A binder that lies across an open β-sheet has to satisfy two kinds of chemistry at once. It must cover exposed aromatic and aliphatic side chains while leaving their charged and polar neighbours with partners or with access to water. The SSB domain of the single-stranded DNA-binding protein from Fusobacterium nucleatum subsp. nucleatum posed this problem to a helical minibinder of 85 residues.

The target sequence was: MNLVVLNGRLTRDPELKFGQSGKAYSRFSIAVDRPFQSSSDKNSQTADFINCVAFGKTAEFIGEYFRKGRKILLNGRLQMSQYESEGKKITTYVVIADSVEFGE

The binder began as: SAAERRRRAAIEFADEVLDVLAEMFEEIEENGSPANRRVAASKLGTHERLVRQVRGPKELGVGDAERVFDNLLFIFIVLDHLLNQ

A model of the two together, with the target as the first chain:
């Protein structure tokens, strides 16, 4: 089972892009607040930043209704990929958003 | 049936990813660094085979449709990373 559920805020306006026949995809990043934050350590990071992608109608919905700072509730899956470049192995992760809603 | 719905969903998503991949390959070819073009080129053979599976005359079963979609996502994430480093 691969299930990711996130509630956070867009860190910037989402990118909405289209393929050659007009199929949409969207890249966006969300900030998810950490549940335990120290008021005495003002240099600690208070949120996690999660890279996300959506395709098709989900991507169009995100591009139309979401902007920087807007709360989003999504579910999807965590996808890994790997490649080699200049002798180095590179691994990357993205959340593929299957469904999105406005967050609170 | 649930299996038929899964099959149709996988094919629809595969077609959407293929459309996006075609544009991403073109962008890397035109504007990518030599290293990025080499990485993208290394994925072209698999990509072309997957295109034939999705858009060819034979209808894919649910298991094959889901495997093709997963393989396309693997390539998509590579190219997306190259374009947004």

All structures and outcomes described here were computed, and none was measured. In the starting model, helix 1 ran beside target residues Gly19 to Tyr25, helix 2 reached the target's Tyr83 and Glu86, and helix 3 crossed the sheet. Each candidate carried substitutions in the template, meaning the best binder up to that point.

The first candidate combined E16D and E23D in helix 1. Glu16 had rested against the target's Lys23, while Glu23 only grazed target residues Phe18 to Gln20. The pair scored below the template. Asp16 formed a salt bridge with Lys23 and Asp23 hydrogen-bonded to Gln20, but the binder's Asp19 lost contacts with the target's Gly19 and Gln20. That loss may have offset the gains, although neither substitution could be blamed alone.

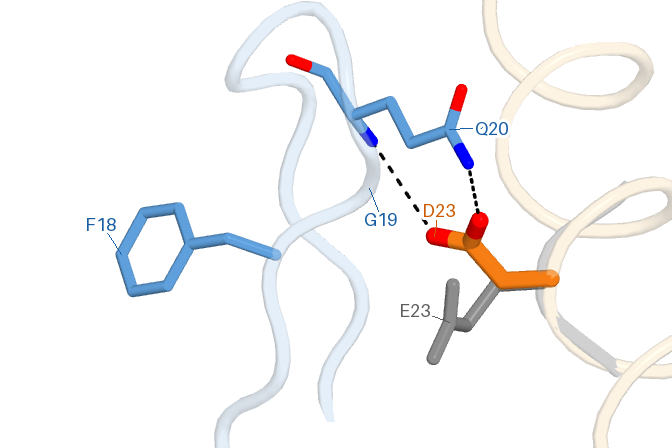
E23D is shown beside target residues Phe18, Gly19 and Gln20, with the old side chain gray, the new one orange and the target's residues blue. The close-ups each come from a single predicted structure, whose polar contacts are dashed; the text goes by what most predictions agree on, which may be fewer bonds.

D19N removed the charge from a helix 1 aspartate that hydrogen-bonded along the target backbone from Gln20 to Lys23. Predicted binding was essentially unchanged, and the template was kept. Asn19 found no lasting partner, but the binder's Val20 and Glu23 made new contacts nearby, which perhaps compensated for the lost network.

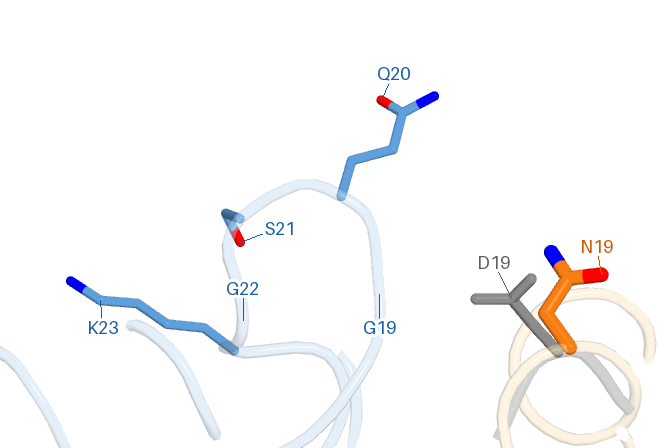
D19N is shown with target residues Gly19 to Lys23.

In helix 3, N84H replaced an asparagine that lay against the target's Arg27 and hydrogen-bonded to it. This candidate was probably inferior by the score. Histidine kept the packing without the hydrogen bond, suggesting that its ring suited the spot less well than the smaller amide.

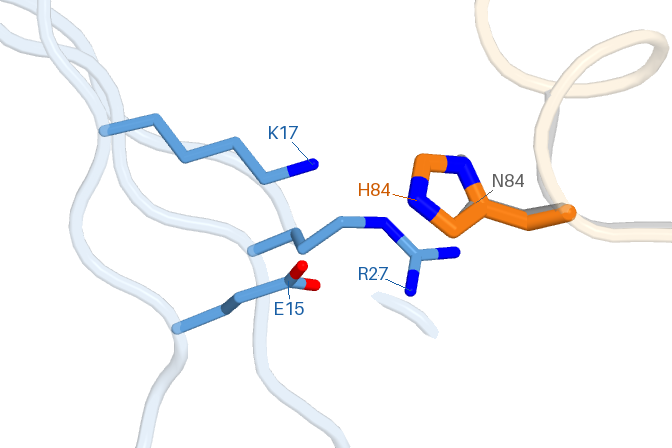
N84H is shown with target residues Glu15, Lys17 and Arg27.

The next candidate joined F13L and E16D in helix 1 to F76W in helix 3. Phe13 had no stable contact, Glu16 touched the target's Lys23, and Phe76 sat on the target's Tyr25, Val53 and Phe55. Together the substitutions were predicted to bind better, and all three entered the template. Leu13 brushed Phe55, Asp16 added a salt bridge to Lys23, and Trp76 covered the same patch as before while extending to the target's Arg27. A broader ring and an added charge pair were both plausible benefits, but their shares could not be separated.

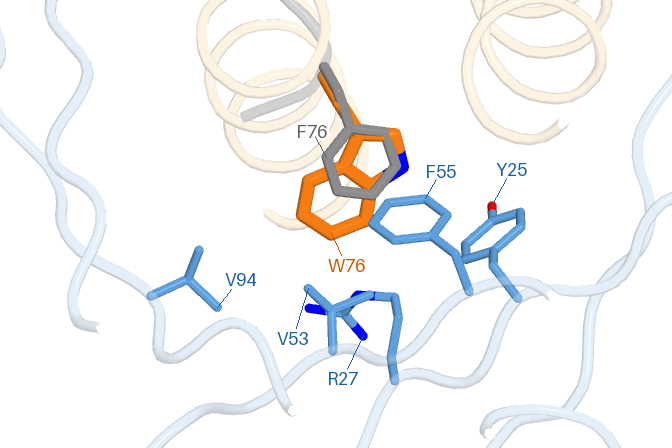
F76W is shown among target residues Tyr25, Arg27, Val53 and Phe55.

V20L and F74T followed. Val20 in helix 1 had touched the target's Tyr25, and Phe74 in helix 3 had lain over the target's Met80 and Ser81, with a backbone hydrogen bond to the latter. The candidate ranked lower. Leu20 reached further, to the target's Lys23 and Phe55, while Thr74 traded the ring's packing for a hydrogen bond to the target's Gln79. The binder's Asp15 also lost its salt bridge to Lys23. Uncovering Met80 was one possible cost.

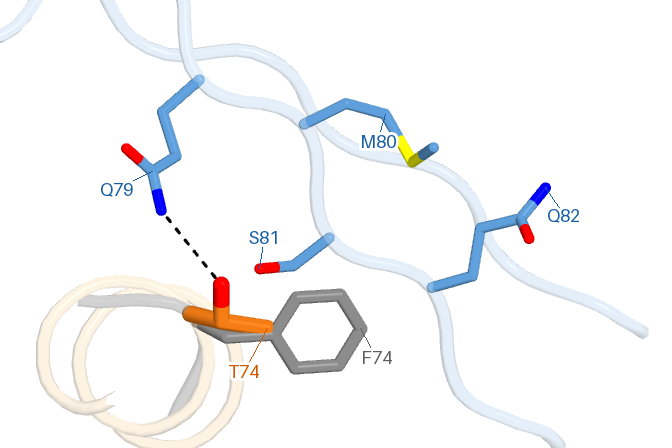
F74T is shown with target residues Gln79 to Gln82.

F74I changed only the ring that covered the target's Met80 and Ser81. The substitution was expected to hurt binding. Ile74 kept the backbone hydrogen bond but leaned on the target's Gln79 instead, and some helix 1 contacts shifted. Hydrophobicity alone was apparently insufficient here, since a short, branched side chain offered little of the reach or flat face of a ring.

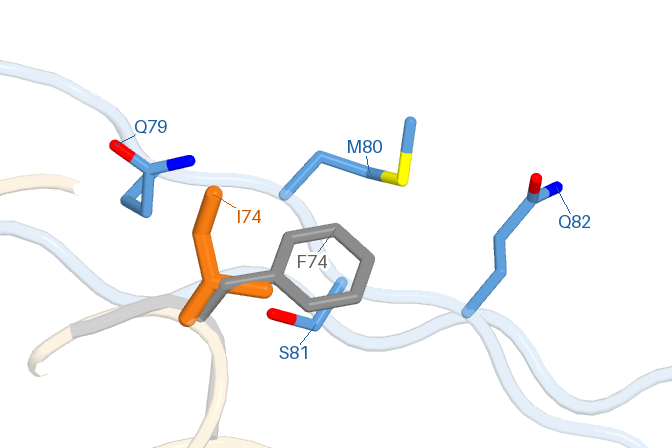
F74I is shown with target residues Gln79 to Gln82.

Another candidate carried D16E, V20W and N84D, at positions that had contacted the target's Lys23, Tyr25 and Arg27, respectively. It scored far below the template. Glu16 lost the salt bridge, and Trp20 spread across target residues Lys17 to Gly19, Lys23 to Tyr25, and Phe55. Asp84 paired with Arg27 but also approached the target's negatively charged Glu15. Crowding by the indole or repulsion between the acids could have outweighed the added contacts.

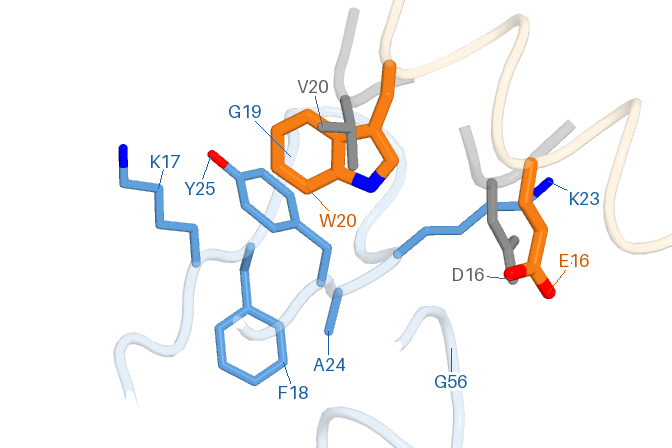
V20W and D16E are shown with target residues including Lys17, Phe18, Lys23 and Tyr25.

E23D, W76F and I77V each made a side chain smaller. On the target, Glu23 had touched Gly19 and Gln20, Trp76 the patch around Tyr25, and Ile77 the group of Gln79, Ser81 and Val94. The result ranked about level with the template, which stayed in place. Asp23 bonded to the Gln20 backbone, Phe76 no longer reached the target's Arg27, and Val77 kept the partners of isoleucine. Either each change mattered little, or gains and losses cancelled.

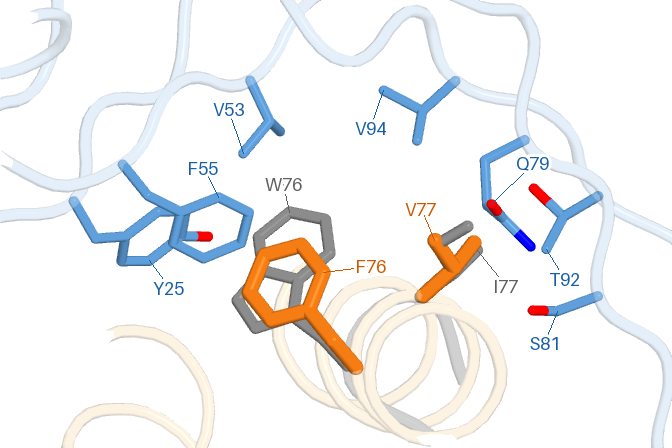
W76F and I77V are shown with target residues including Tyr25, Phe55, Gln79 and Val94.

E23D and W76F were then combined with N84H. Glu23 had lain against the target's Gly19 and Gln20, and both Trp76 and Asn84 had touched the target's Arg27. This combination probably ranked lower. Asp23 added hydrogen bonds to Gln20 and His84 stayed against Arg27, but Phe76 fell short of that arginine. The outcome agreed with the earlier, equally tentative evidence against histidine at position 84.

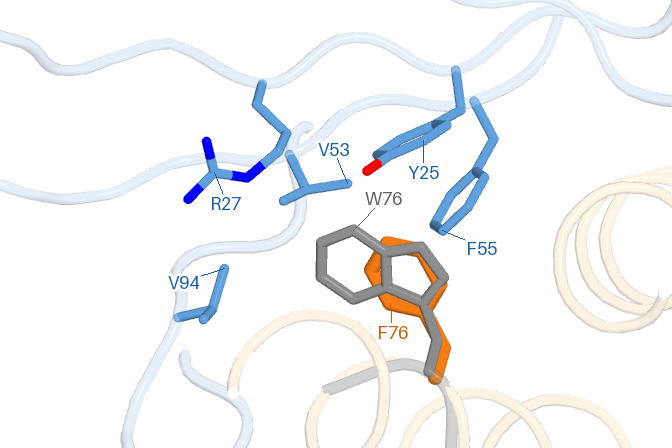
W76F is shown with target residues Tyr25, Arg27, Val53 and Phe55.

The next pairing was E23D with F69R. Glu23 again began beside the target's Gly19 and Gln20, whereas Phe69 in helix 3 had no persistent contact in this template. The candidate scored above the template and replaced it. Asp23 kept the packing and bonded to the Gln20 backbone, Arg69 lay against the target's Arg77, and the binder's Asp70 gained a backbone hydrogen bond to the target's Gln79. Arginines can stack despite their like charges, particularly near an acid such as Asp70. Because earlier candidates containing E23D had brought no gain, Arg69 may have contributed, although it was never tested alone.

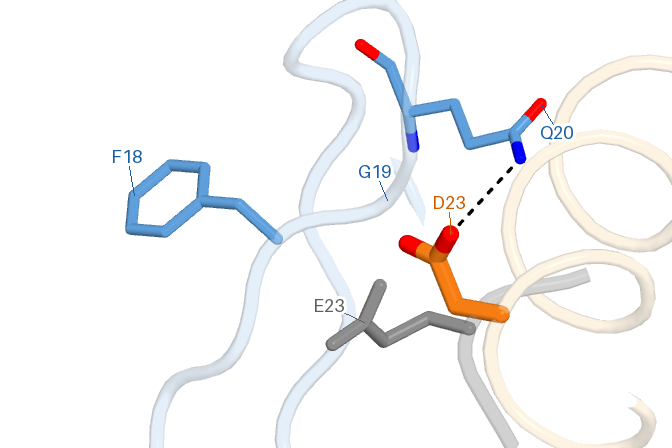
E23D is shown with target residues Phe18, Gly19 and Gln20.

D80Y put an aromatic ring in place of the helix 3 aspartate that formed a salt bridge with the target's Arg27. The candidate was predicted to bind worse. Tyr80 touched the target's Tyr25 and Arg27 and hydrogen-bonded to its Glu15, but these contacts apparently did not repay the loss of the charge pair.

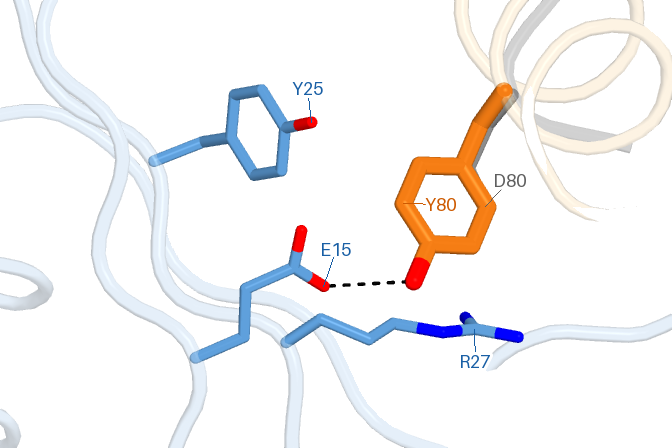
D80Y is shown with target residues Glu15, Tyr25 and Arg27.

V20I, I77V and D80P were applied together. On the target, Val20 had met Tyr25, Ile77 had covered Gln79, Ser81 and Val94, and Asp80 had paired with Arg27. By the score, this candidate was far inferior. The binder adopted a different pose, with Ile20 on the target's Lys17 and Tyr25, Val77 on its Asn51 and Val94, and Pro80 against Arg27 without a salt bridge. Proline was the likeliest cause, since it lacks both the charge and the backbone NH that a helix uses for hydrogen bonding.

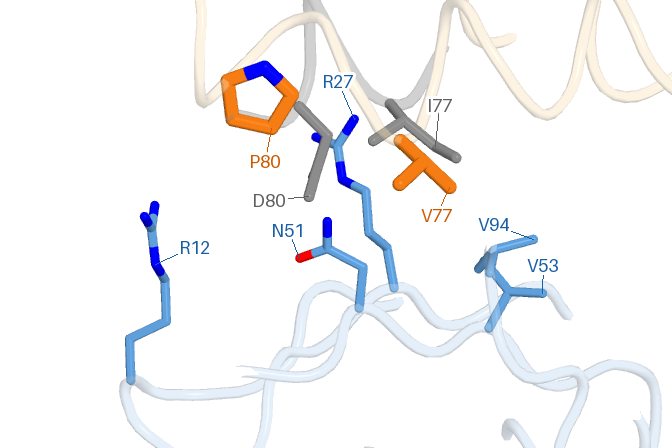
I77V and D80P are shown near target residues Arg27, Asn51 and Val94, with the old binder laid onto the new pose.

V78T exchanged a methyl group for a hydroxyl on a helix 3 residue that rested on the target's Tyr83. It ranked slightly higher and was carried forward. Thr78 kept that contact and added a hydrogen bond to the target's Ser81. The gain probably came from supplying a polar partner while preserving the shape of valine.

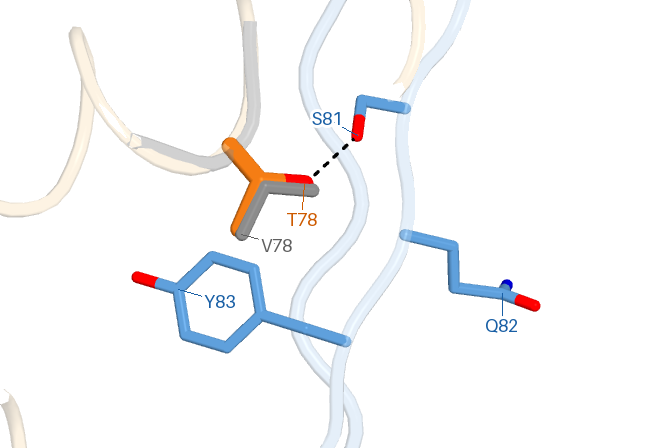
V78T is shown with target residues Ser81, Gln82 and Tyr83.

D19A, V20I and F74Y altered helices 1 and 3 together. Asp19 had hydrogen-bonded to the target's Ser21 and Lys23, Val20 had touched its Tyr25, and Phe74 had covered its Met80 to Gln82. The set was expected to help binding slightly and was adopted. Ala19 retained only packing against Lys23, while Ile20 reached Lys23 and the target's Phe55 as well as Tyr25. Tyr74 kept a ring over Met80 and Ser81 and hydrogen-bonded to the Gln82 backbone. These additions may have just outweighed the lost aspartate bonds, although no single substitution could be credited.

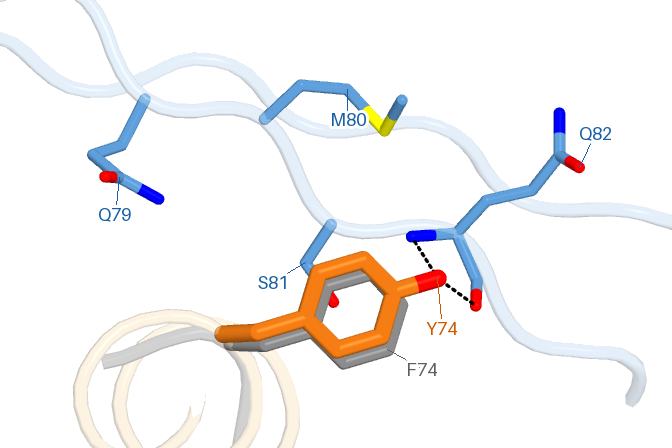
F74Y is shown with target residues Gln79 to Gln82.

This last template was the best design overall and was predicted to bind far better than the start. It carried F13L, E16D, D19A, V20I, E23D, F69R, F74Y, F76W and V78T, and its interface was modelled with confidence.

Its sequence was: SAAERRRRAAIELADDVLAILADMFEEIEENGSPANRRVAASKLGTHERLVRQVRGPKELGVGDAERVRDNLLYIWITLDHLLNQ

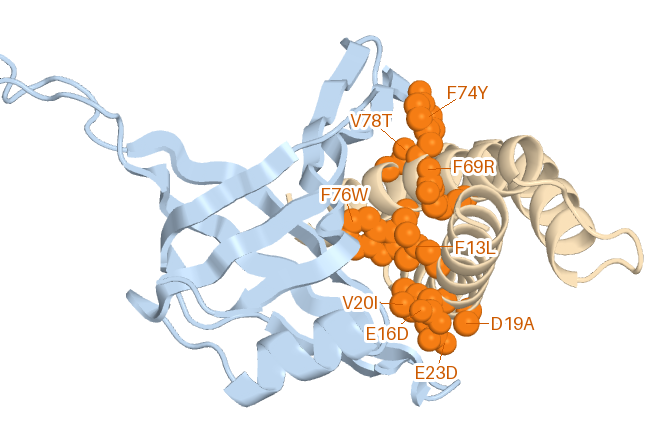
The whole final complex is shown with the target pale blue, the binder pale orange and the side chains that differ from the start as orange spheres.

The predictions favored a binder whose helix 3 covered the sheet with nonpolar side chains and met its polar groups with matching partners. Binder residues Leu73, Trp76 and Ile77 covered the target's Tyr25, Val53, Phe55, Val94 and Ile96, although phenylalanine at 76 and valine at 77 were tolerated in one combination. Binder position 74 did best with an aromatic ring, 78 with a small hydroxyl-bearing residue beside the target's Ser81, and 80 with an acid facing its Arg27. The binder's Arg69 and Asp70 met the target's Arg77, while its His81 and Leu82 lay on the target's Tyr83.

In helix 1, where the evidence came mostly from combined substitutions, the favored design had short acids at 16 and 23 for the target's Lys23 and Gln20, and a modest branched side chain at 20. Position 19 did not need a charge. The predictions argued against replacing the ring at 74 with a branched residue or giving up the acid at 80, and, less certainly, against proline within helix 3, great bulk at 20, and histidine or aspartate at 84.